# Shaping a minibinder against a thioesterase family protein

The target is a thioesterase family protein from Gammaproteobacteria: MSNETAVKPFYSCQIPVRWGDMDAYGHVNNTLYFRYFEEARFQWMLEKGLPLKSDTHPVVVTIGCTFMRPIFHPELLRIDVFLSEPGRSSFMVKYLVYTQSHPDTPAAEGYSKVVWVSAVDGKSVPLPDNVRCWFDPQ

The starting design is a minibinder of 91 residues: GREVVERLRRNLENAKRSFEERLRKVAETRPEEEIEKLYGAAALNHHEFAADVYEALRRTSDPEIRRELYEILDEEFEFYMGLLAEIEALQ

Predicted structure:
Amino acid sequence: MSNETAVKPFYSCQIPVRWGDMDAYGHVNNTLYFRYFEEARFQWMLEKGLPLKSDTHPVVVTIGCTFMRPIFHPELLRIDVFLSEPGRSSFMVKYLVYTQSHPDTPAAEGYSKVVWVSAVDGKSVPLPDNVRCWFDPQ
Amino acid sequence: GREVVERLRRNLENAKRSFEERLRKVAETRPEEEIEKLYGAAALNHHEFAADVYEALRRTSDPEIRRELYEILDEEFEFYMGLLAEIEALQ
């Protein structure tokens, strides 16, 4: 058992798979996992009191996903979110995707690098104080 | 309602034309700094578009409008991922 499975996620949410998410082969289109990650991120931002649009906001500059098993409709996803590696303007995000039908093993694992930028010129800016505090020790 | 869906579709089409033109110009003339600016602009545009769609989703329970909003978001996401791949290919 890896240390990642013992660590409590920063955020966790449920996202229903929509009938329209299926591709012609009958399972979730691989590109839809990135939409699920983005949906989880917007949910966690709102939960943490961040506006979705502001004079500074996050952008994703790197994204990837490992697909471990196919997902079919109907399904309820649980997405566990982990944050790490804070820098001046950035941090890494890891996503673990579980299905209600087989909750013991992930169906996918994703990652992204998030950078805070000015909405005016797109230049990186320091993480806001109310974001940086997510990385403070208890 | 339907006016928000139509506005978002127009915004998406405008963004597609704008980035296709910028990509063409950067591919002709230029160097690393312009490619980095293009990455930044693409990421910013995507974030703002997605934020607009998610705000619209929060304001409506109409299942037909919600379905159209998800369709627009998926179309924009395919465009954005394709744009990133094209920008990466310039390097």

The site on the target has a helical face, where Phe34, Phe42 and Leu46 lie among the charged Arg35, Glu38 and Glu39. Beside it are a loop carrying Leu52 and Lys53 and a strand that includes His57 through Val61. The binder's second helix reaches all three regions, while its third helix meets target Arg18, Phe34 and Arg35.

All structures and outcomes here are computed rather than measured, with each effect drawn from a comparison of predicted interfaces.

## The margins of the second helix

Looking at R59K, the predicted binding verdict is neutral. Neither arginine nor lysine at this position in the binder's second helix keeps a lasting contact with the target, and the positive charge is the same. The starting design remains the best so far.

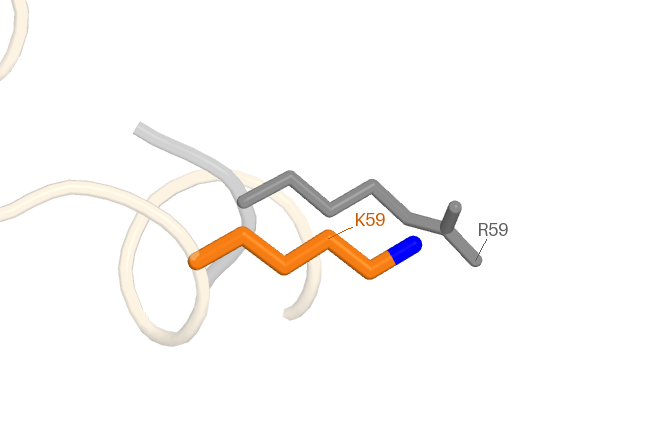
R59K is shown with the old side chain in gray and the new one in orange; target residues, otherwise blue, are too distant to be drawn. In every panel, a dashed line is a polar contact in that particular model; the text goes by what most predictions agree on, which may be fewer bonds.

The G40M variant is predicted to bind more strongly than the best design so far. Binder Gly40 has no consistent partner, whereas methionine reaches target Gly122 in a loop. The added packing may explain the gain, as may methionine's greater tendency to form a helix. Met40 is carried forward.

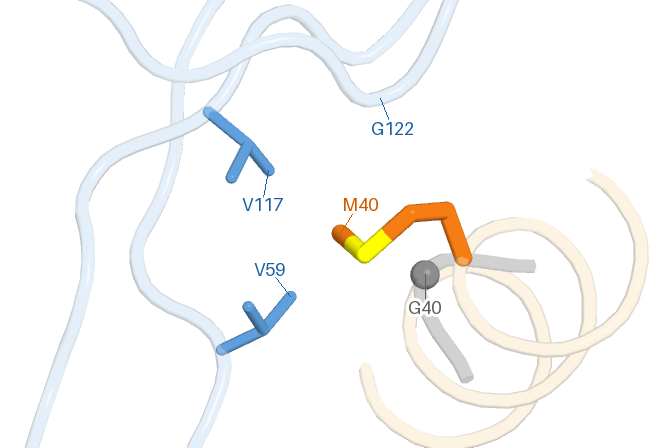
G40M is shown with target Val59, Val117 and Gly122.

## Around the Lys53 loop and the helical face

The D52W/D74W variant, modelled in complex with the target, is seemingly a far weaker binder. Binder Asp52 forms a salt bridge with target Lys53, and Asp74, on the third helix, forms salt bridges with target Arg18 and Arg35. The tryptophans offer only packing, Trp52 against Lys53 and Trp74 against target Leu32, and binder Glu48 and Ala51 lose touch with Lys53. Losing the charge pairs probably outweighs any relief from removing an acid near target Asp21, though the cost cannot be divided between the changes. Neither is kept.

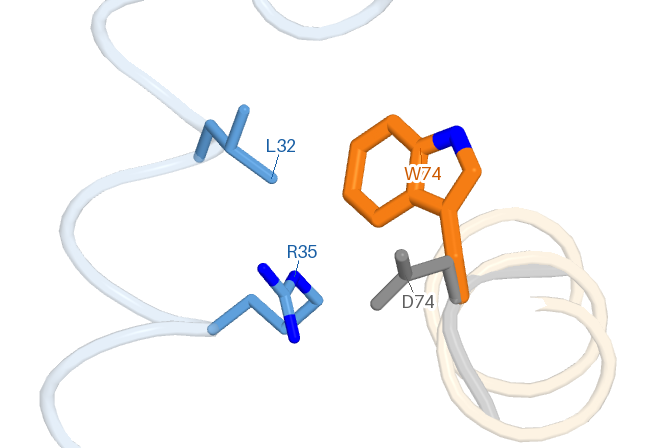
D74W is shown with target Leu32 and Arg35, with the old binder laid onto the new pose.

Binding-wise, the A51S/Y80D variant is predicted to be impaired. Binder Ser51 keeps alanine's contacts with target Leu52 and Lys53 and adds a hydrogen bond to the Leu52 backbone. On the third helix, Tyr80 only grazes target Val60, and Asp80 has no regular partner. Burying a hydroxyl or replacing an aromatic ring with a charge could each be costly, but this design does not separate them. Both are dropped.

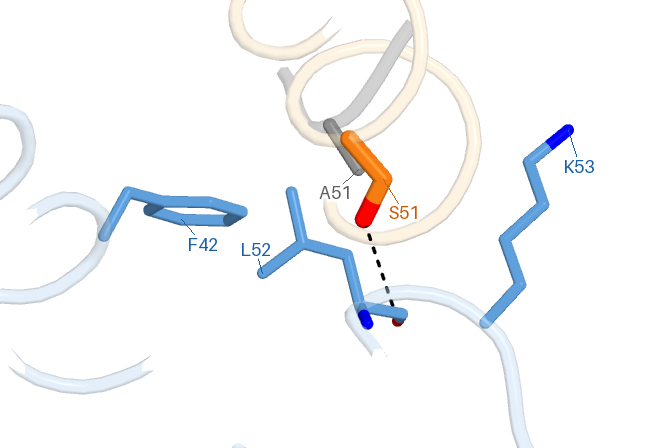
A51S is shown beside target Phe42, Leu52 and Lys53.

Now, when it comes to R58Q, predicted binding stays about where it was. Glutamine rests against target Leu46 just as binder Arg58 does, which suggests that this contact uses the carbon chain and has little need of the charge. Arg58 stays.

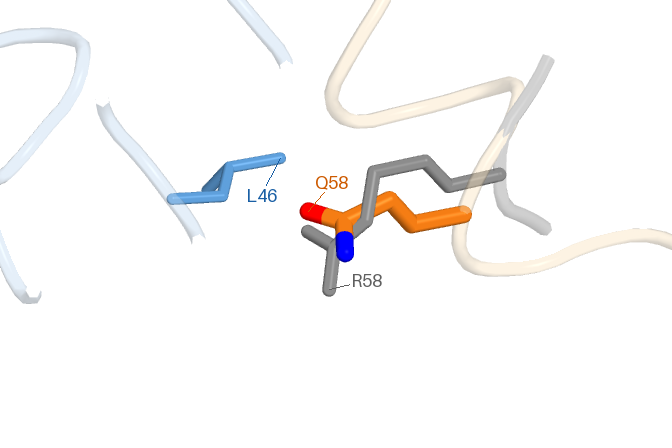
R58Q is shown next to target Leu46.

Looking at D52Q, the computed binding verdict is unfavorable. The neutral glutamine gives up the salt bridge to target Lys53 and finds no replacement, while binder Glu48 and Ala51 also lose their contacts with that lysine. Asp52 may therefore both attract Lys53 and hold it against the second helix. The aspartate is retained.

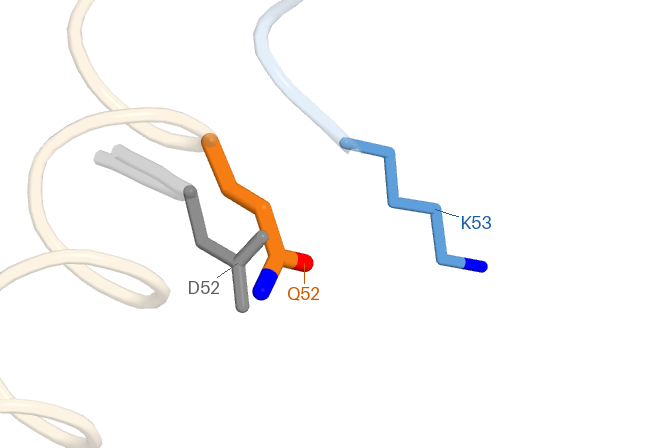
D52Q is shown with target Lys53.

Assessed for binding to the target, the E48D/A50W variant is predicted to bind more strongly than the best design so far. Binder Glu48 merely lies against target Lys53, whereas the shorter Asp48 forms a salt bridge with it. Binder Ala50 touches only target Phe42, whereas Trp50 spreads across Arg35, Glu38, Glu39 and Phe42. A broad ring can suit such a surface, because even charged side chains have nonpolar stems. Nearby, binder Tyr54 trades target Glu39 for Leu46, and binder Tyr70 and Leu73 lose their contacts. Neither change can take sole credit, and both are carried forward.

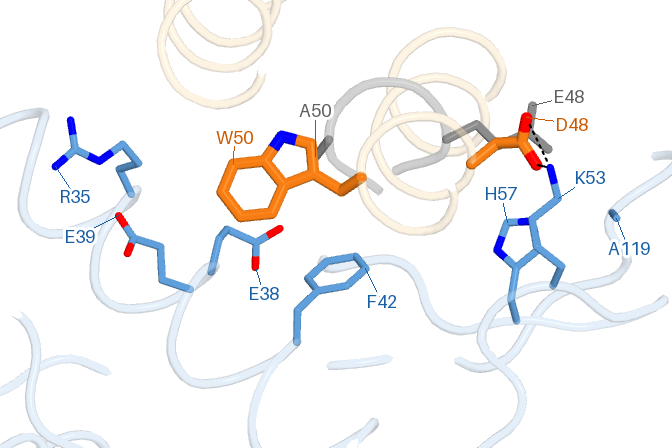
E48D/A50W is shown with target residues including Arg35, Glu38, Glu39, Phe42 and Lys53.

Modelled with the target, the D52F variant appears to be a weaker binder. Phenylalanine leans on target Leu52, but the salt bridge from binder position 52 to target Lys53 is gone. Even with Asp48 now available to that lysine, nonpolar contact seems a poor exchange for the charge, and Asp52 stays.

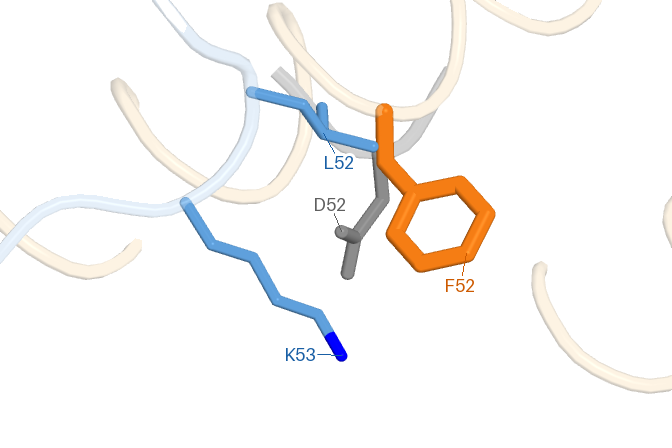
D52F is shown beside target Leu52 and Lys53.

In terms of predicted binding, the A51L variant is severely impaired. Binder Ala51 sits against target Leu52 and Lys53. Leucine touches target Phe42 and Leu52 instead, and binder His47, one helical turn away, loses its hydrogen bond to the Leu52 backbone. The likely reading is that the larger side chain wedges the helix away from the loop. Alanine is kept.

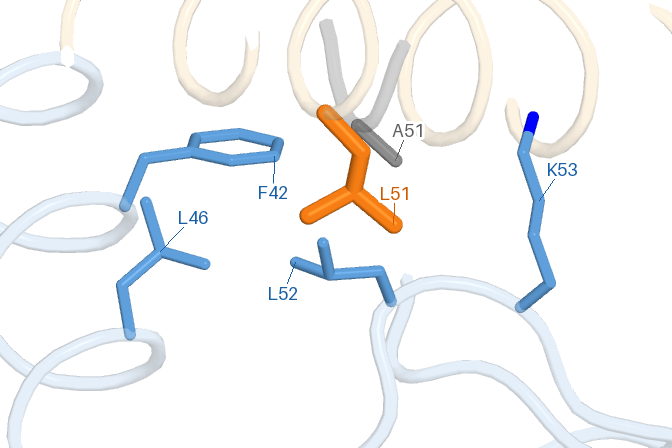
A51L is shown among target Phe42, Leu46, Leu52 and Lys53.

## The surfaces around Phe34 and Phe42

When it comes to F77Y, modelled binding is essentially unchanged. On the binder's third helix, Phe77 lies against target Phe34, Arg35 and Glu38, and tyrosine keeps all three partners. Binder His46 gains some packing against Glu38, but the extra hydroxyl brings no clear benefit, so Phe77 remains.

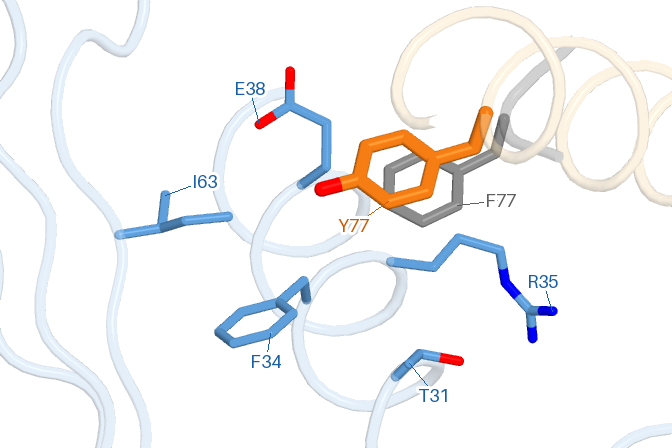
F77Y is shown with target Thr31, Phe34, Arg35, Glu38 and Ile63.

For H47R/E55S, the predicted binding verdict is strongly unfavorable. Binder His47 nestles among target Phe42, His57 and Pro58 and hydrogen-bonds to the backbones of Leu52 and Pro58. Arginine keeps only His57 from that set, turning to target Lys53 and the backbone of Ser54. At binder position 55, serine gives up a glancing contact with target Leu52. The contacts point to histidine as the greater loss, although no design isolates it. Neither change is adopted.

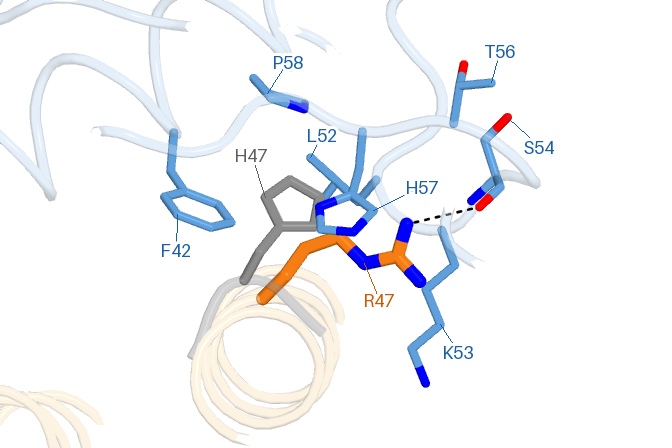
H47R is shown with target residues including Phe42, Leu52, Lys53, Ser54, His57 and Pro58.

The F77L variant is expected to bind far less strongly than the best design so far. Leucine still meets target Phe34 and Arg35 but no longer reaches Glu38. A new hydrogen bond from binder Tyr39 to the backbone of target Val61 does not make up the difference. Being hydrophobic is apparently not enough here, and the reach of a flat ring seems to matter. Phe77 is retained.

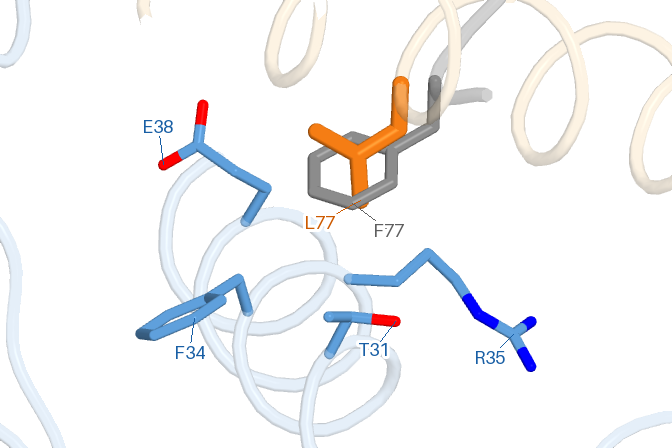
F77L is shown against target Thr31, Phe34, Arg35 and Glu38.

The Y54V variant, modelled in the complex, is seemingly a much weaker binder. Binder Tyr54, on the second helix, covers target Phe42 and Leu46. Valine touches both and adds Leu52, so the contacts alone do not explain the result. Its smaller surface and lower preference for helices are possible causes. Tyr54 stays.

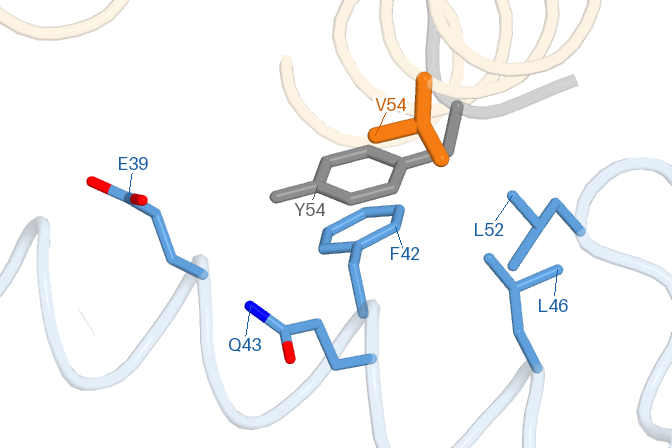
Y54V is shown with target Glu39, Phe42, Gln43, Leu46 and Leu52.

Binding-wise, the F77E variant is computed to be greatly impaired. Glutamate keeps contact with target Phe34 and Arg35, but it forms no salt bridge with the arginine and places a negative charge near target Glu38. Repulsion may contribute, yet the uncharged leucine also fares badly, so loss of the ring is the simpler shared explanation. The change is discarded.

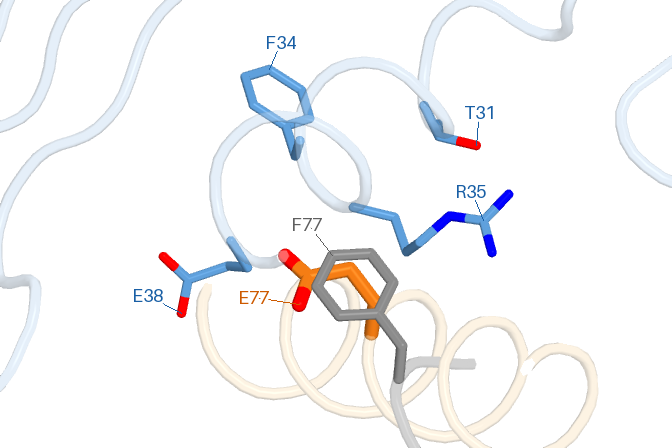
F77E is shown near target Thr31, Phe34, Arg35 and Glu38.

Now, with A51W, predicted binding gets much worse. Tryptophan touches target Phe42, Met45, Leu46 and Leu52, a wider patch than alanine covers. As with leucine, however, the contact with target Lys53 disappears, along with the hydrogen bond from binder His47 to the Leu52 backbone. The repeated pattern suggests that bulk here spoils the fit of the neighboring histidine. Ala51 remains.

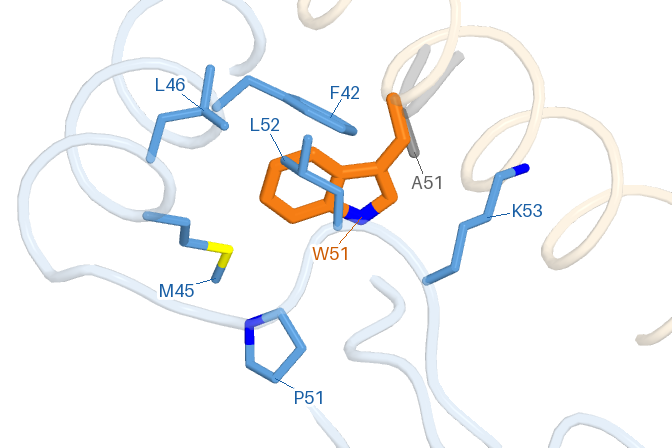
A51W is shown among target Phe42, Met45, Leu46, Pro51, Leu52 and Lys53.

## Along the valine-rich strand

Looking at A43R, the predicted binding verdict is favorable. Ala43, on the binder's second helix, touches only target Val59. Arginine lies along Val59 and Val61 and hydrogen-bonds to the backbone of Val60. It plausibly suits this strand because its long stem meets the valines while its polar end can reach the main chain. On the third helix, Tyr70 regains target Arg18 and Met81 meets target Ile63. Arg43 is carried forward.

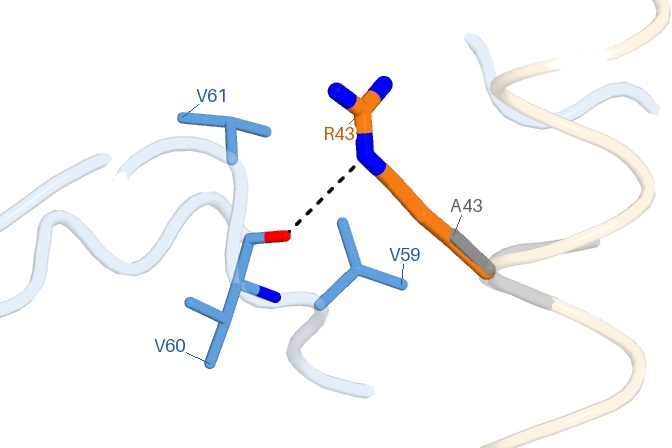
A43R is shown alongside target Val59, Val60 and Val61.

The R43Q variant is predicted to bind less strongly than the best design so far. Glutamine only brushes the target's three valines and lacks the hydrogen bond to Val60, and binder Met81 loses target Ile63. A shorter polar side chain seems unable to reproduce arginine's fit, so Arg43 stays.

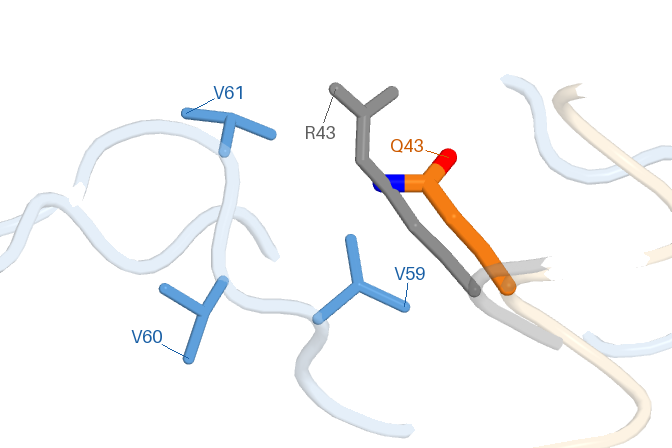
R43Q is shown with target Val59, Val60 and Val61.

## The whole interface

The best design overall carries G40M/A43R/E48D/A50W and is predicted to bind far better than the starting design.

Its sequence is: GREVVERLRRNLENAKRSFEERLRKVAETRPEEEIEKLYMAARLNHHDFWADVYEALRRTSDPEIRRELYEILDEEFEFYMGLLAEIEALQ

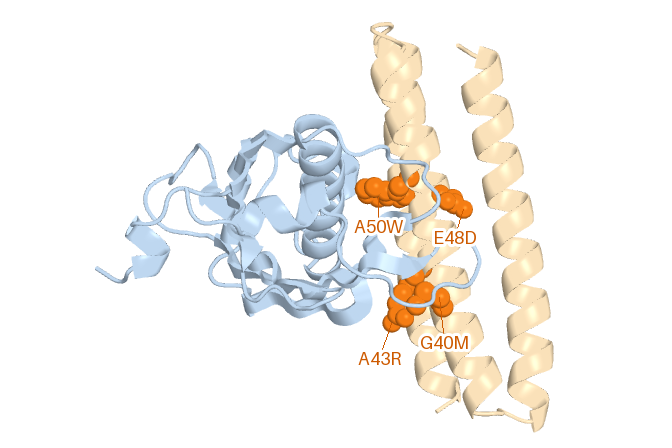
The final complex is shown with the target in pale blue, the binder in pale orange and the side chains changed by G40M/A43R/E48D/A50W as orange spheres.

The predictions favor aromatic side chains against the target's helical face. These are binder Tyr54 over target Phe42 and Leu46, and phenylalanine or tyrosine at binder position 77 over target Phe34, Arg35 and Glu38. Trp50 extends this cover, though its benefit is seen only together with Asp48, whose salt bridge is not among the final design's contacts.

At the target's loop, they favor a small Ala51 on the binder, His47 with its hydrogen bonds to the target backbone, and a negative charge at binder position 52 facing target Lys53. Binder Asp74 similarly pairs with target Arg18 and Arg35, although both it and His47 are replaced only in paired changes. Toward the strand, the predictions favor long side chains, with binder Arg43 reaching the backbone of target Val60 and Met40 reaching target Gly122 in a nearby loop.

Binder positions 58 and 59 tolerate the mild changes tried. The changes to avoid, by these predictions, are adding bulk at 51, removing the charge at 52, and giving up the ring at 54 or 77, even when the replacement touches more of the target's residues.